# Shaping a minibinder against RNA polymerase sigma-24

The target is RNA polymerase subunit sigma-24 from Propionibacteriales, and the sequence used here may represent one domain of it. The binding site is mostly helical, with aromatic and aliphatic side chains interspersed among polar and acidic ones.

Target sequence: MTHPDPQRSFEEYVTARWAALYRTAHLLTGDRTAAEDLLQTTLIKVLAQWPRVRRADSPDAYVRKMLLNEMLGERRKTGRRAQKAHLVPVPRPPADPAADSSTRLDLWAQVQVLPPRQRAVLVLRYYEDLSEAEIADVLGVSTGTVKSQASLALRTLRARQAHPADRAHPTHPSTEEVS

Starting minibinder, 94 residues: MAKQDPNYKPTKKELKQAKKQIKAVVKQLKKQKPDSELGKLKDQYMATFQMFGVFQRNKIPKEKALKILKEEVSDEQYELIGRVISRMYDGVNA

Structure prediction before any mutation:
């Protein structure tokens, strides 16, 4: 083999990164269909720019930035999209005691109510384990903006957990089973 | 579009080679045995990306590529694969 052609190297990259990219897309959108559309659109753009992406200092960071830009632009174009809680449990990084309540499925459902940029900050920080500087680079904002968006997001989530109206009480109205 | 001429007429050799290669990708997709819904989804998209590579290497324009796909994949598969291929043509030509 003299050299890998660009199409083959793109395919190898996607094969290696598919699961991670899909999980991020799913967390950002909260819905399997939206996650598939987001990932599909992003990877089409990555292919179109593949020579540039593959020579970047960090192709993963480059692709992640493209994914986030697509998600944020898609929300603007369609208005509001997400809402359905996803059904698949998502592996979590080790919890920071200061950041946790123990209701991880509830937190992922509540993340969907956040503005898309705040949601992205939380996903990148707590799921992807990126530093504030790395998040700032991915999103094209200052580290101060990352800090303020994270702080606002966490306050919103904690207020919803403490507020009876938004707090998921385990007592859902039971469906009346006839069988 | 500098990279792709939508009016290009592929040669008979290019068309035959594209159809043969598409059939090979479809056969490989049918042989996959994914253990999960995520794995199944990955296999479908990877096959779709491979099919796009086939069409690009053989200089197949969008309309002919979609016709080949409609002939070679099931109607259910065409719903997904055809849409993705169409968007891939539009995205690369931008």
């Amino acid at each position: 083999m003299t050299h890998p052609d660009p199409q083959r190297s793109f395919e190898e990259y996607v094969t290696a990164r598919w699961a991670a990219l899909y999980r991020t897309a799913h967390l950002l959108t909260g819905d399997r269909t939206a996650a598939e559309d987001l990932l599909q659109t992003t990877l089409i753009k990555v292919l179109a720019q593949w020579p540039r992406v593959r020579r970047a200092d960090s192709p993963d960071a480059y692709v992640r930035k493209m994914l986030l830009n697509e998600m944020l632009g898609e929300r603007r174009k369609t208005g509001r999209r997400a809402q359905k809680a996803h059904l698949v449990p998502v592996p979590r990084p080790p919890a920071d005691p200061a950041a946790d309540s123990s209701t991880r499925l509830d937190l992922w459902a509540q993340v969907q109510v956040l503005p898309p940029r705040q949601r992205a900050v939380l996903v990148l920080r707590y799921y992807e384990d990126l530093s504030e500087a790395e998040i700032a680079d991915v999103l094209g904002v200052s580290t101060g903006t990352v800090k303020s968006q994270a702080s606002l997001a966490l306050r919103t989530l904690r207020a919803r957990q403490a507020h009876p109206a938004d707090r998921a009480h385990p007592t859902h109205p039971s469906t009346e089973e006839v069988s | 579009m500098a990279k792709q001429d939508p009016n290009y007429k592929p040669t008979k050799k290019e068309l035959k080679q594209a159809k043969k290669q598409i059939k090979a990708v479809v056969k490989q997709l049918k042989k996959q045995k994914p253990d999960s819904e995520l794995g199944k989804l990955k296999d479908q998209y990877m096959a779709t990306f491979q099919m796009f590579g086939v069409f690009q290497r053989n200089k197949i324009p969008k309309e002919k590529a979609l016709k080949i796909l409609k002939e070679e994949v099931s109607d259910e598969q065409y719903e997904l694969i055809g849409r993705v291929i169409s968007r891939m043509y539009d995205g690369v030509n931008a």

Every structure and binding outcome described here is predicted by computation rather than measured.

The starting binder meets the target through helices 2 and 4. Along helix 2, binder L38, L41, K42 and Y45 cover target W18, Y22, E36 and Q40, while binder M46, F49 and F52 reach target Q7, F10, E11, V14, L43 and L47. From helix 4, binder V84, R87 and M88 meet target Q40, T41 and I44. All mutations are in the binder, and each candidate is built from and compared with the incumbent, the best design so far.

## 1. V92N

The candidate with V92N, in helix 4, ranks lower than the starting design, which remains the incumbent. Binder V92 only grazes target A48, and with asparagine the complex cannot be modelled reliably. So light a contact does not explain the loss, although asparagine's low helix propensity may contribute.

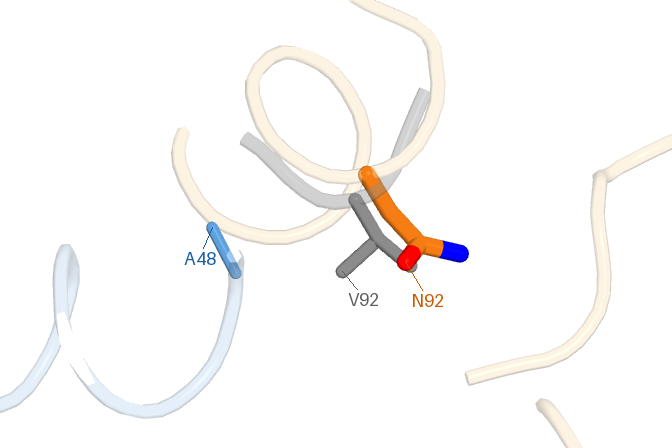
V92N beside target A48, with the old side chain in gray, the new one in orange and the target in blue. Throughout, dashed lines are the polar contacts of just the one model drawn; some don't hold up in repeat predictions, and the text doesn't count them.

## 2. Y45K and M46L

Pairing Y45K with M46L in helix 2 gives a poorer predicted binder. In the incumbent, Y45 lies against target W18 and hydrogen-bonds to target Q40, while binder M46 rests on target E11 and V14. The candidate has no dependable placement. A charged lysine may cover the tryptophan poorly, or leucine may fit less well than flexible methionine, but the effects cannot be separated.

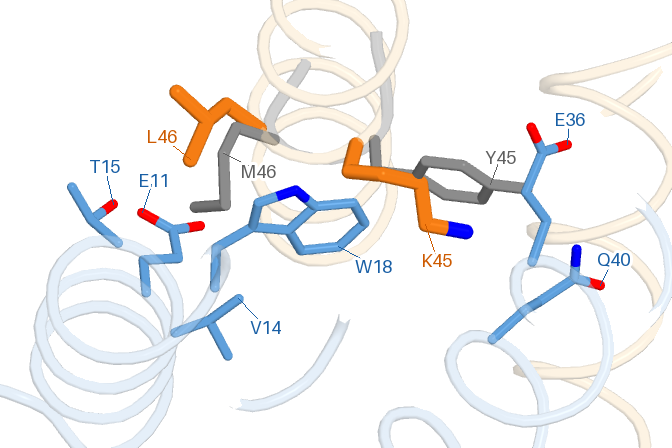
Y45K and M46L laid onto the incumbent's pose, near target E11, V14, W18 and Q40.

## 3. Y45R and Q50L

With Y45R and Q50L, both in helix 2, the candidate ranks lower. Its binding mode is uncertain, so no new contacts can be assigned. Binder Q50 only brushes target E11, whereas binder Y45 engages target W18 and Q40. Candidates 2 and 3 together suggest that positive charge is unwelcome at position 45, though neither tests it alone.

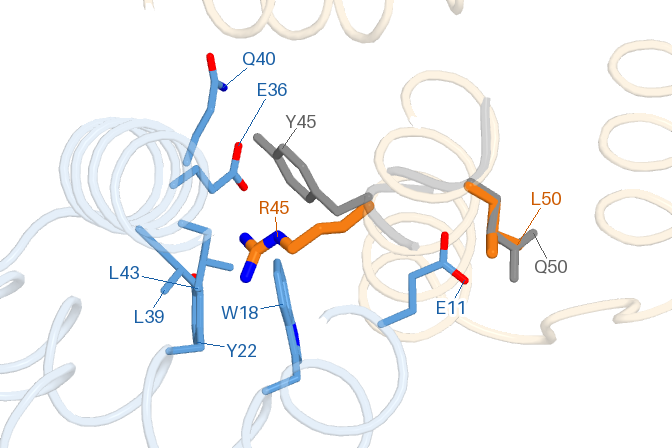
Y45R and Q50L laid onto the incumbent's pose, near target E11, W18 and Q40.

## 4. L38E and Q50K

The helix 2 mutations L38E and Q50K produce a better predicted binder, and both are carried forward. Binder E38 lies against target Y22 as the leucine did, and binder K50 still only skims target E11. In helix 4, binder R87 gains contact with target I44, and binder M88 with target L47. Glutamate may suit a partly exposed position, and lysine may benefit from the nearby acid, but neither can be credited individually.

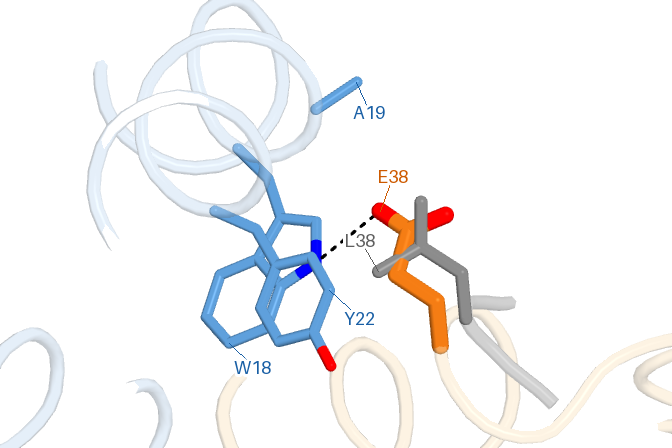
L38E beside target W18, A19 and Y22.

## 5. E38P and G53A

Introducing E38P and G53A into helix 2 leaves the ranking about the same, so the incumbent stays. Proline gives up the contact with target Y22 and only grazes target W18. Meanwhile, binder A53 settles against target Q7, which glycine hardly reached, and binder K50 against target E11. These gains may offset the loss.

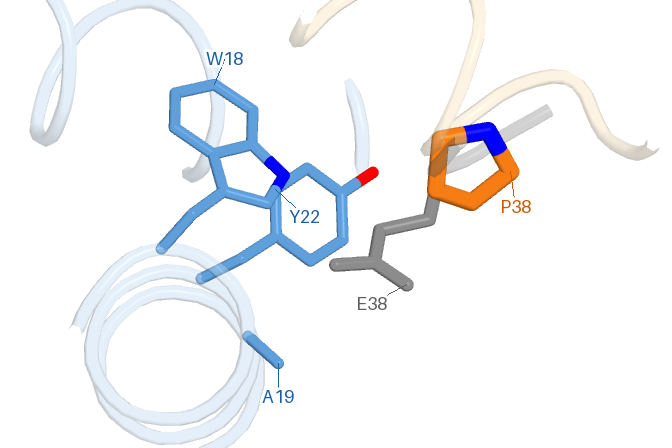
E38P near target W18, A19 and Y22.

## 6. L41V

L41V, in helix 2, makes a poorer predicted binder. Both leucine and valine contact target W18 and E36, so the partners alone do not explain the result. Valine is shorter and branches next to the backbone, which may mean looser packing or a less stable helix.

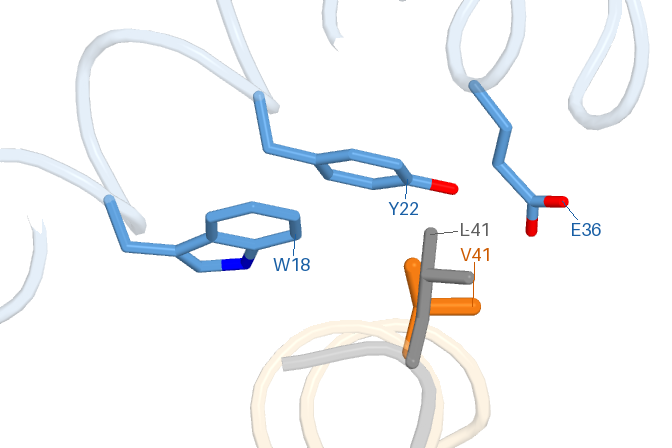
L41V with target W18, Y22 and E36.

## 7. Y45M and M88L

Combining Y45M in helix 2 with M88L in helix 4 gives a candidate that ranks higher and becomes the incumbent. Binder M45 still lies against target W18 and Q40, without tyrosine's hydrogen bond. Binder L88 meets target I44, where the methionine met target L47.

Elsewhere, binder K50 forms a salt bridge with target E11. Binder M46 and F49 lose contact with target T15 and V14, respectively, and binder R87 loses its hydrogen bond to target Q40. Nonpolar fit may therefore matter more here than hydrogen bonding to that glutamine, though each mutation's share is unknown.

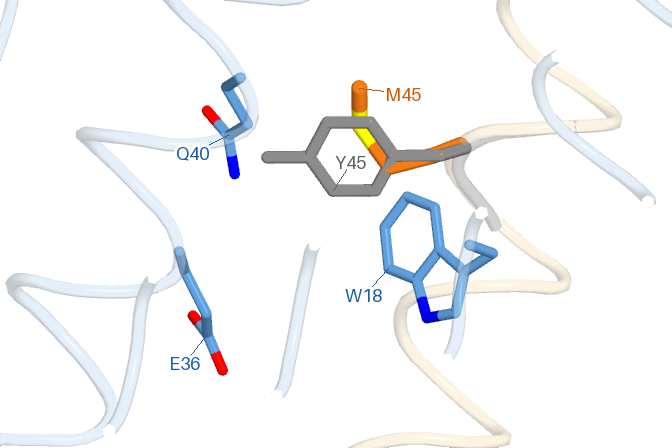
Y45M with target W18, E36 and Q40.

## 8. M45I and F49D

The candidate carrying M45I and F49D in helix 2 ranks far lower. In the incumbent, M45 covers target W18 and Q40, while binder F49 nestles against target F10 and L43 and makes a backbone hydrogen bond with target Q7. No reliable complex emerges after mutation. Putting aspartate in a hydrophobic patch is a likely cause, since stripping water from a charge is costly, but isoleucine may also contribute.

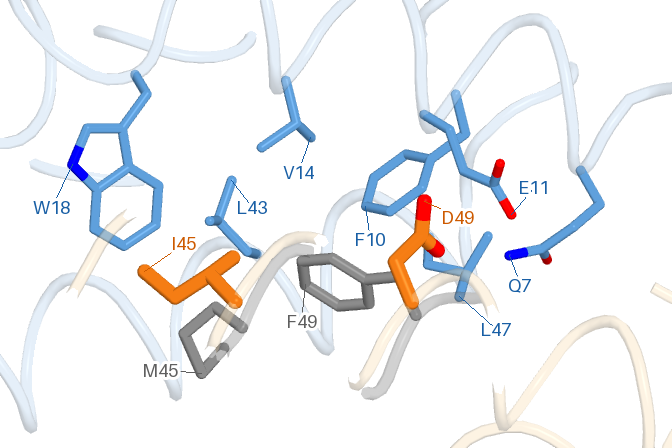
F49D and M45I laid onto the incumbent's pose, near target Q7, F10, W18 and L43.

## 9. F49W

On its own, F49W yields a far poorer predicted binder. Tryptophan keeps contact with target F10 and reaches target L47, but loses target L43 and the backbone hydrogen bond with target Q7. Aromatic character is apparently not enough at this helix 2 position: the larger ring system probably cannot sit where phenylalanine does.

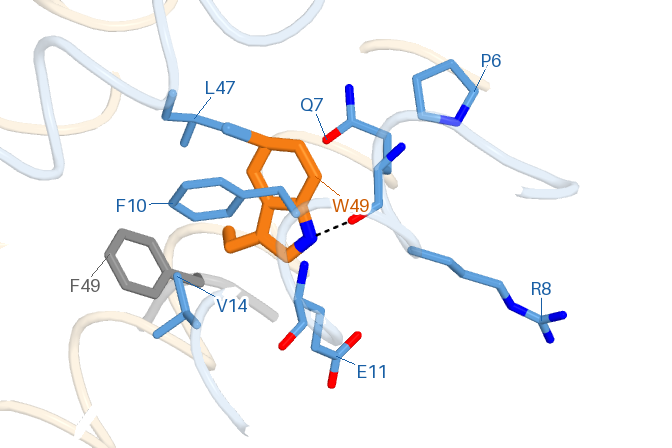
F49W among target Q7, F10, V14 and L47.

## 10. R87H

The ranking falls with R87H in helix 4. The incumbent's arginine forms a salt bridge with target D37, hydrogen-bonds to target T41, and lies along target T41 and I44. Histidine retains only the I44 contact. Shorter and usually neutral, it seems to lack the reach and charge that this polar patch favors.

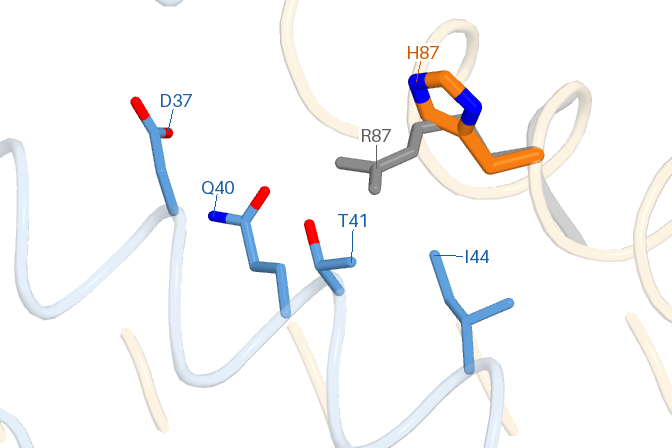
R87H facing target D37, T41 and I44.

## 11. K42I

K42I, in helix 2, sends the candidate far below the incumbent. Binder K42 lies against target W18, whereas the isoleucine variant cannot be placed with confidence. Lysine offers an aromatic ring both a flexible hydrocarbon stem and a positive charge, and a short, branched side chain may be unable to substitute for them.

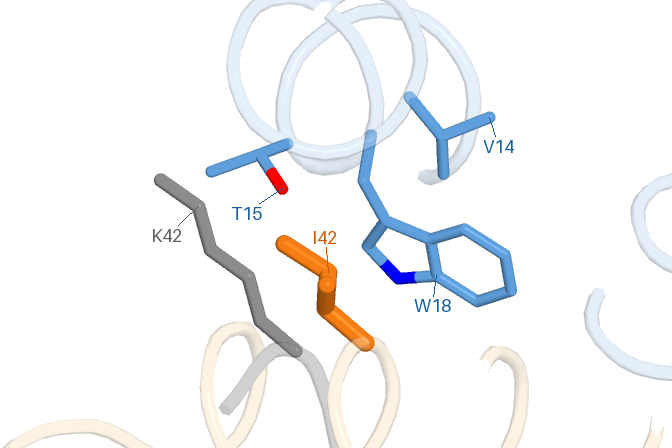
K42I near target V14, T15 and W18.

## 12. L80D and R87N

Together, L80D and R87N in helix 4 give a poorer predicted binder. Binder L80 brushes target Q40, but aspartate finds no consistent partner. Binder N87 keeps target I44 while losing target D37 and T41, and the salt bridge from binder K50 to target E11 also disappears. The resemblance to R87H points toward the missing arginine, although a cost from L80D cannot be excluded.

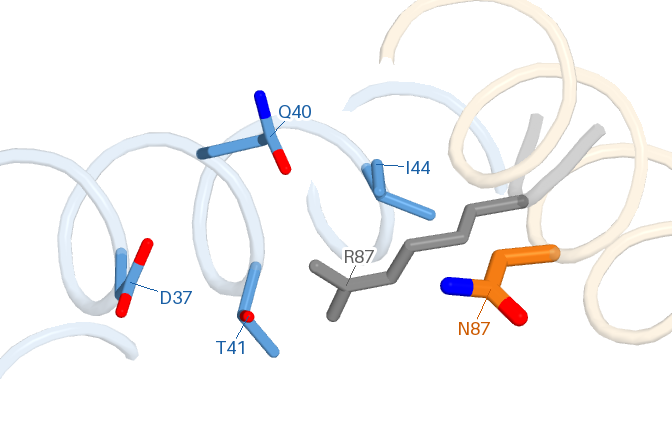
R87N facing target D37, T41 and I44.

## 13. E38S

With E38S in helix 2, the candidate ranks about level with the incumbent and is not adopted. Serine preserves glutamate's hydrogen bond to target W18 and its contact with target Y22, with less packing against the tryptophan. Binder K50 trades its salt bridge with target E11 for simple contact. Negative charge thus appears dispensable at position 38.

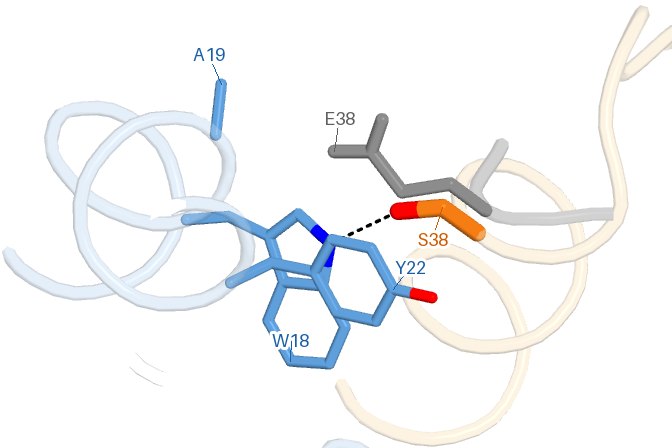
E38S beside target W18, A19 and Y22.

## 14. L41F

The L41F candidate is a better predicted binder and takes over as incumbent. From helix 2, phenylalanine contacts target W18 and E36, just as leucine did. Its broad ring plausibly covers that surface more fully, consistent with the decline seen for the smaller valine. The gain comes despite loss of the salt bridge between binder K50 and target E11.

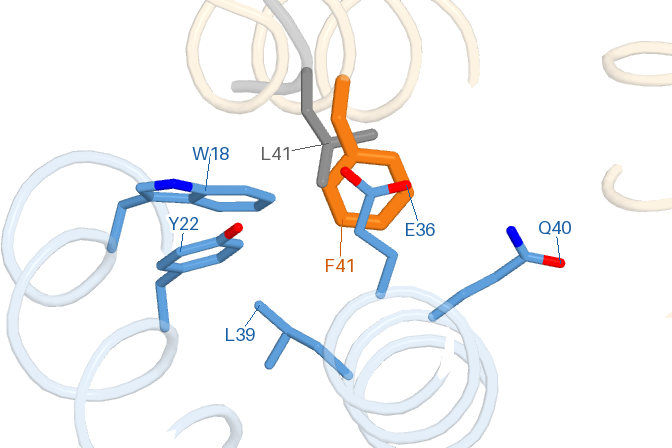
L41F among target W18, Y22, E36 and Q40.

## 15. K42I and V92N

K42I in helix 2, combined with V92N in helix 4, ranks far lower. Isoleucine still meets target W18, but the binder shifts, and its position 92 grazes target K45 instead of target A48. Binder E38 loses its hydrogen bond to target W18, binder M45 leaves the same ring, and binder L88 parts from target L47. Each mutation lowered an earlier incumbent's ranking alone, and the larger effect of K42I suggests that it dominates here.

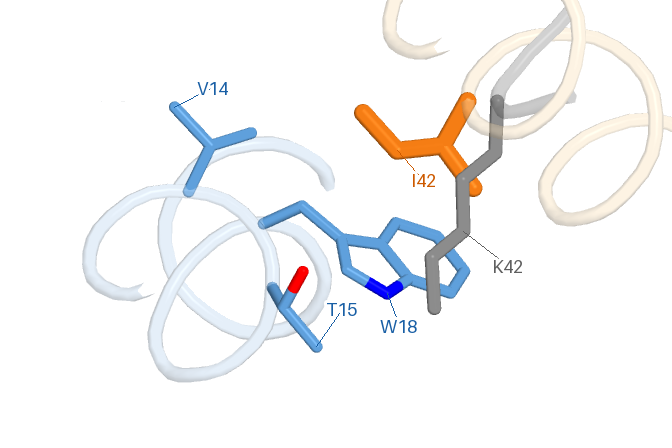
K42I with target V14, T15 and W18.

## 16. F41Y

F41Y, in helix 2, makes little difference to the ranking, so phenylalanine stays. Tyrosine retains the contacts with target W18 and E36 and adds hydrogen bonds to target Q40 and the backbone of target E36. Binder K50 also gains contact with target E11. The new bonds may merely repay the cost of removing water from the hydroxyl group.

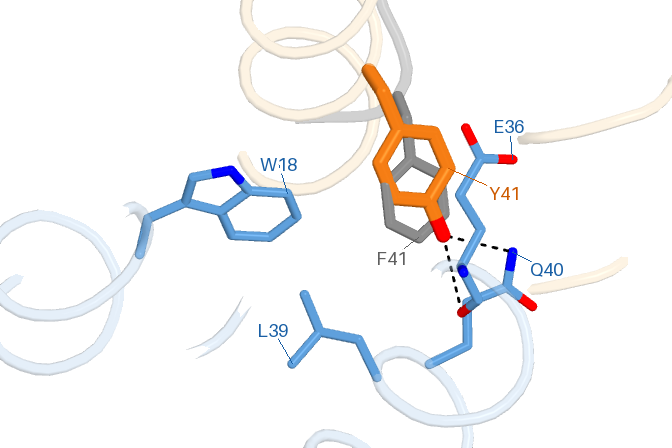
F41Y among target W18, E36, L39 and Q40.

## 17. F41N and G91L

A poorer predicted binder results from F41N in helix 2 with G91L in helix 4. Binder N41 keeps target E36 but loses target W18. Binder L91 rests on target A48, which glycine scarcely reached, while binder R87 loses its hydrogen bond to target T41. Reduced coverage of the tryptophan would fit the other results at position 41, though G91L may share responsibility.

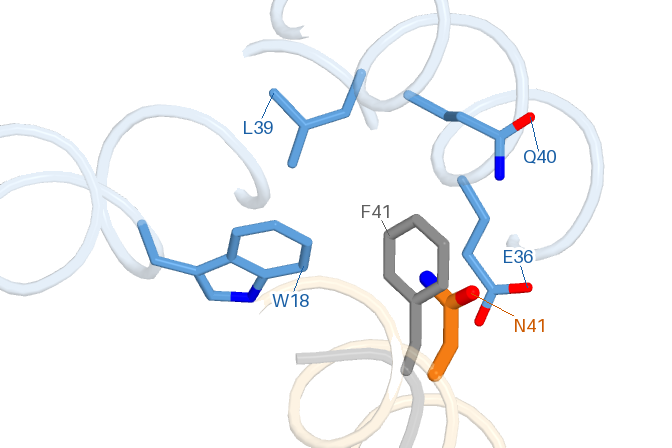
F41N near target W18, E36, L39 and Q40.

## What the target wants from a binder

Candidate 14 is the best design overall, carrying L38E, L41F, Y45M, Q50K and M88L. It ranks far higher than the starting design, and its interface is predicted with confidence.

Final sequence: MAKQDPNYKPTKKELKQAKKQIKAVVKQLKKQKPDSEEGKFKDQMMATFKMFGVFQRNKIPKEKALKILKEEVSDEQYELIGRVISRLYDGVNA

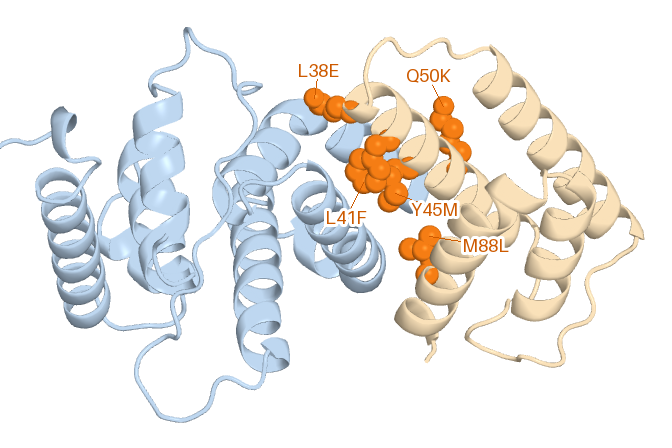
The final complex, with the target in pale blue, the binder in pale orange and side chains that differ from the start as orange spheres.

The predictions favor a helix 2 that surrounds target W18, with phenylalanine or tyrosine at binder position 41, lysine at 42 and an uncharged side chain such as methionine at 45. Binder position 38 is more tolerant, and either glutamate or serine can hydrogen-bond to the tryptophan. Farther along, phenylalanine at binder position 49 suits the hydrophobic patch of target F10, L43 and L47, flanked by binder M46 and F52.

On helix 4, the models favor arginine at binder position 87 to reach target T41, with nonpolar V84 and L88 of the binder against target I44. The support for binder M45, K50 and L88 comes from paired mutations, while binder F52 and V84 are never varied.

The clearest changes to avoid in the binder are isoleucine at 42 and tryptophan at 49, followed by smaller side chains at 41 or 87 and asparagine at 92. Paired mutations also argue against aspartate at 49 and positive charge at 45. Overall, the predictions favor well-fitted packing around the target's aromatic and aliphatic residues, and extra hydrogen bonds do not by themselves ensure a better predicted binder.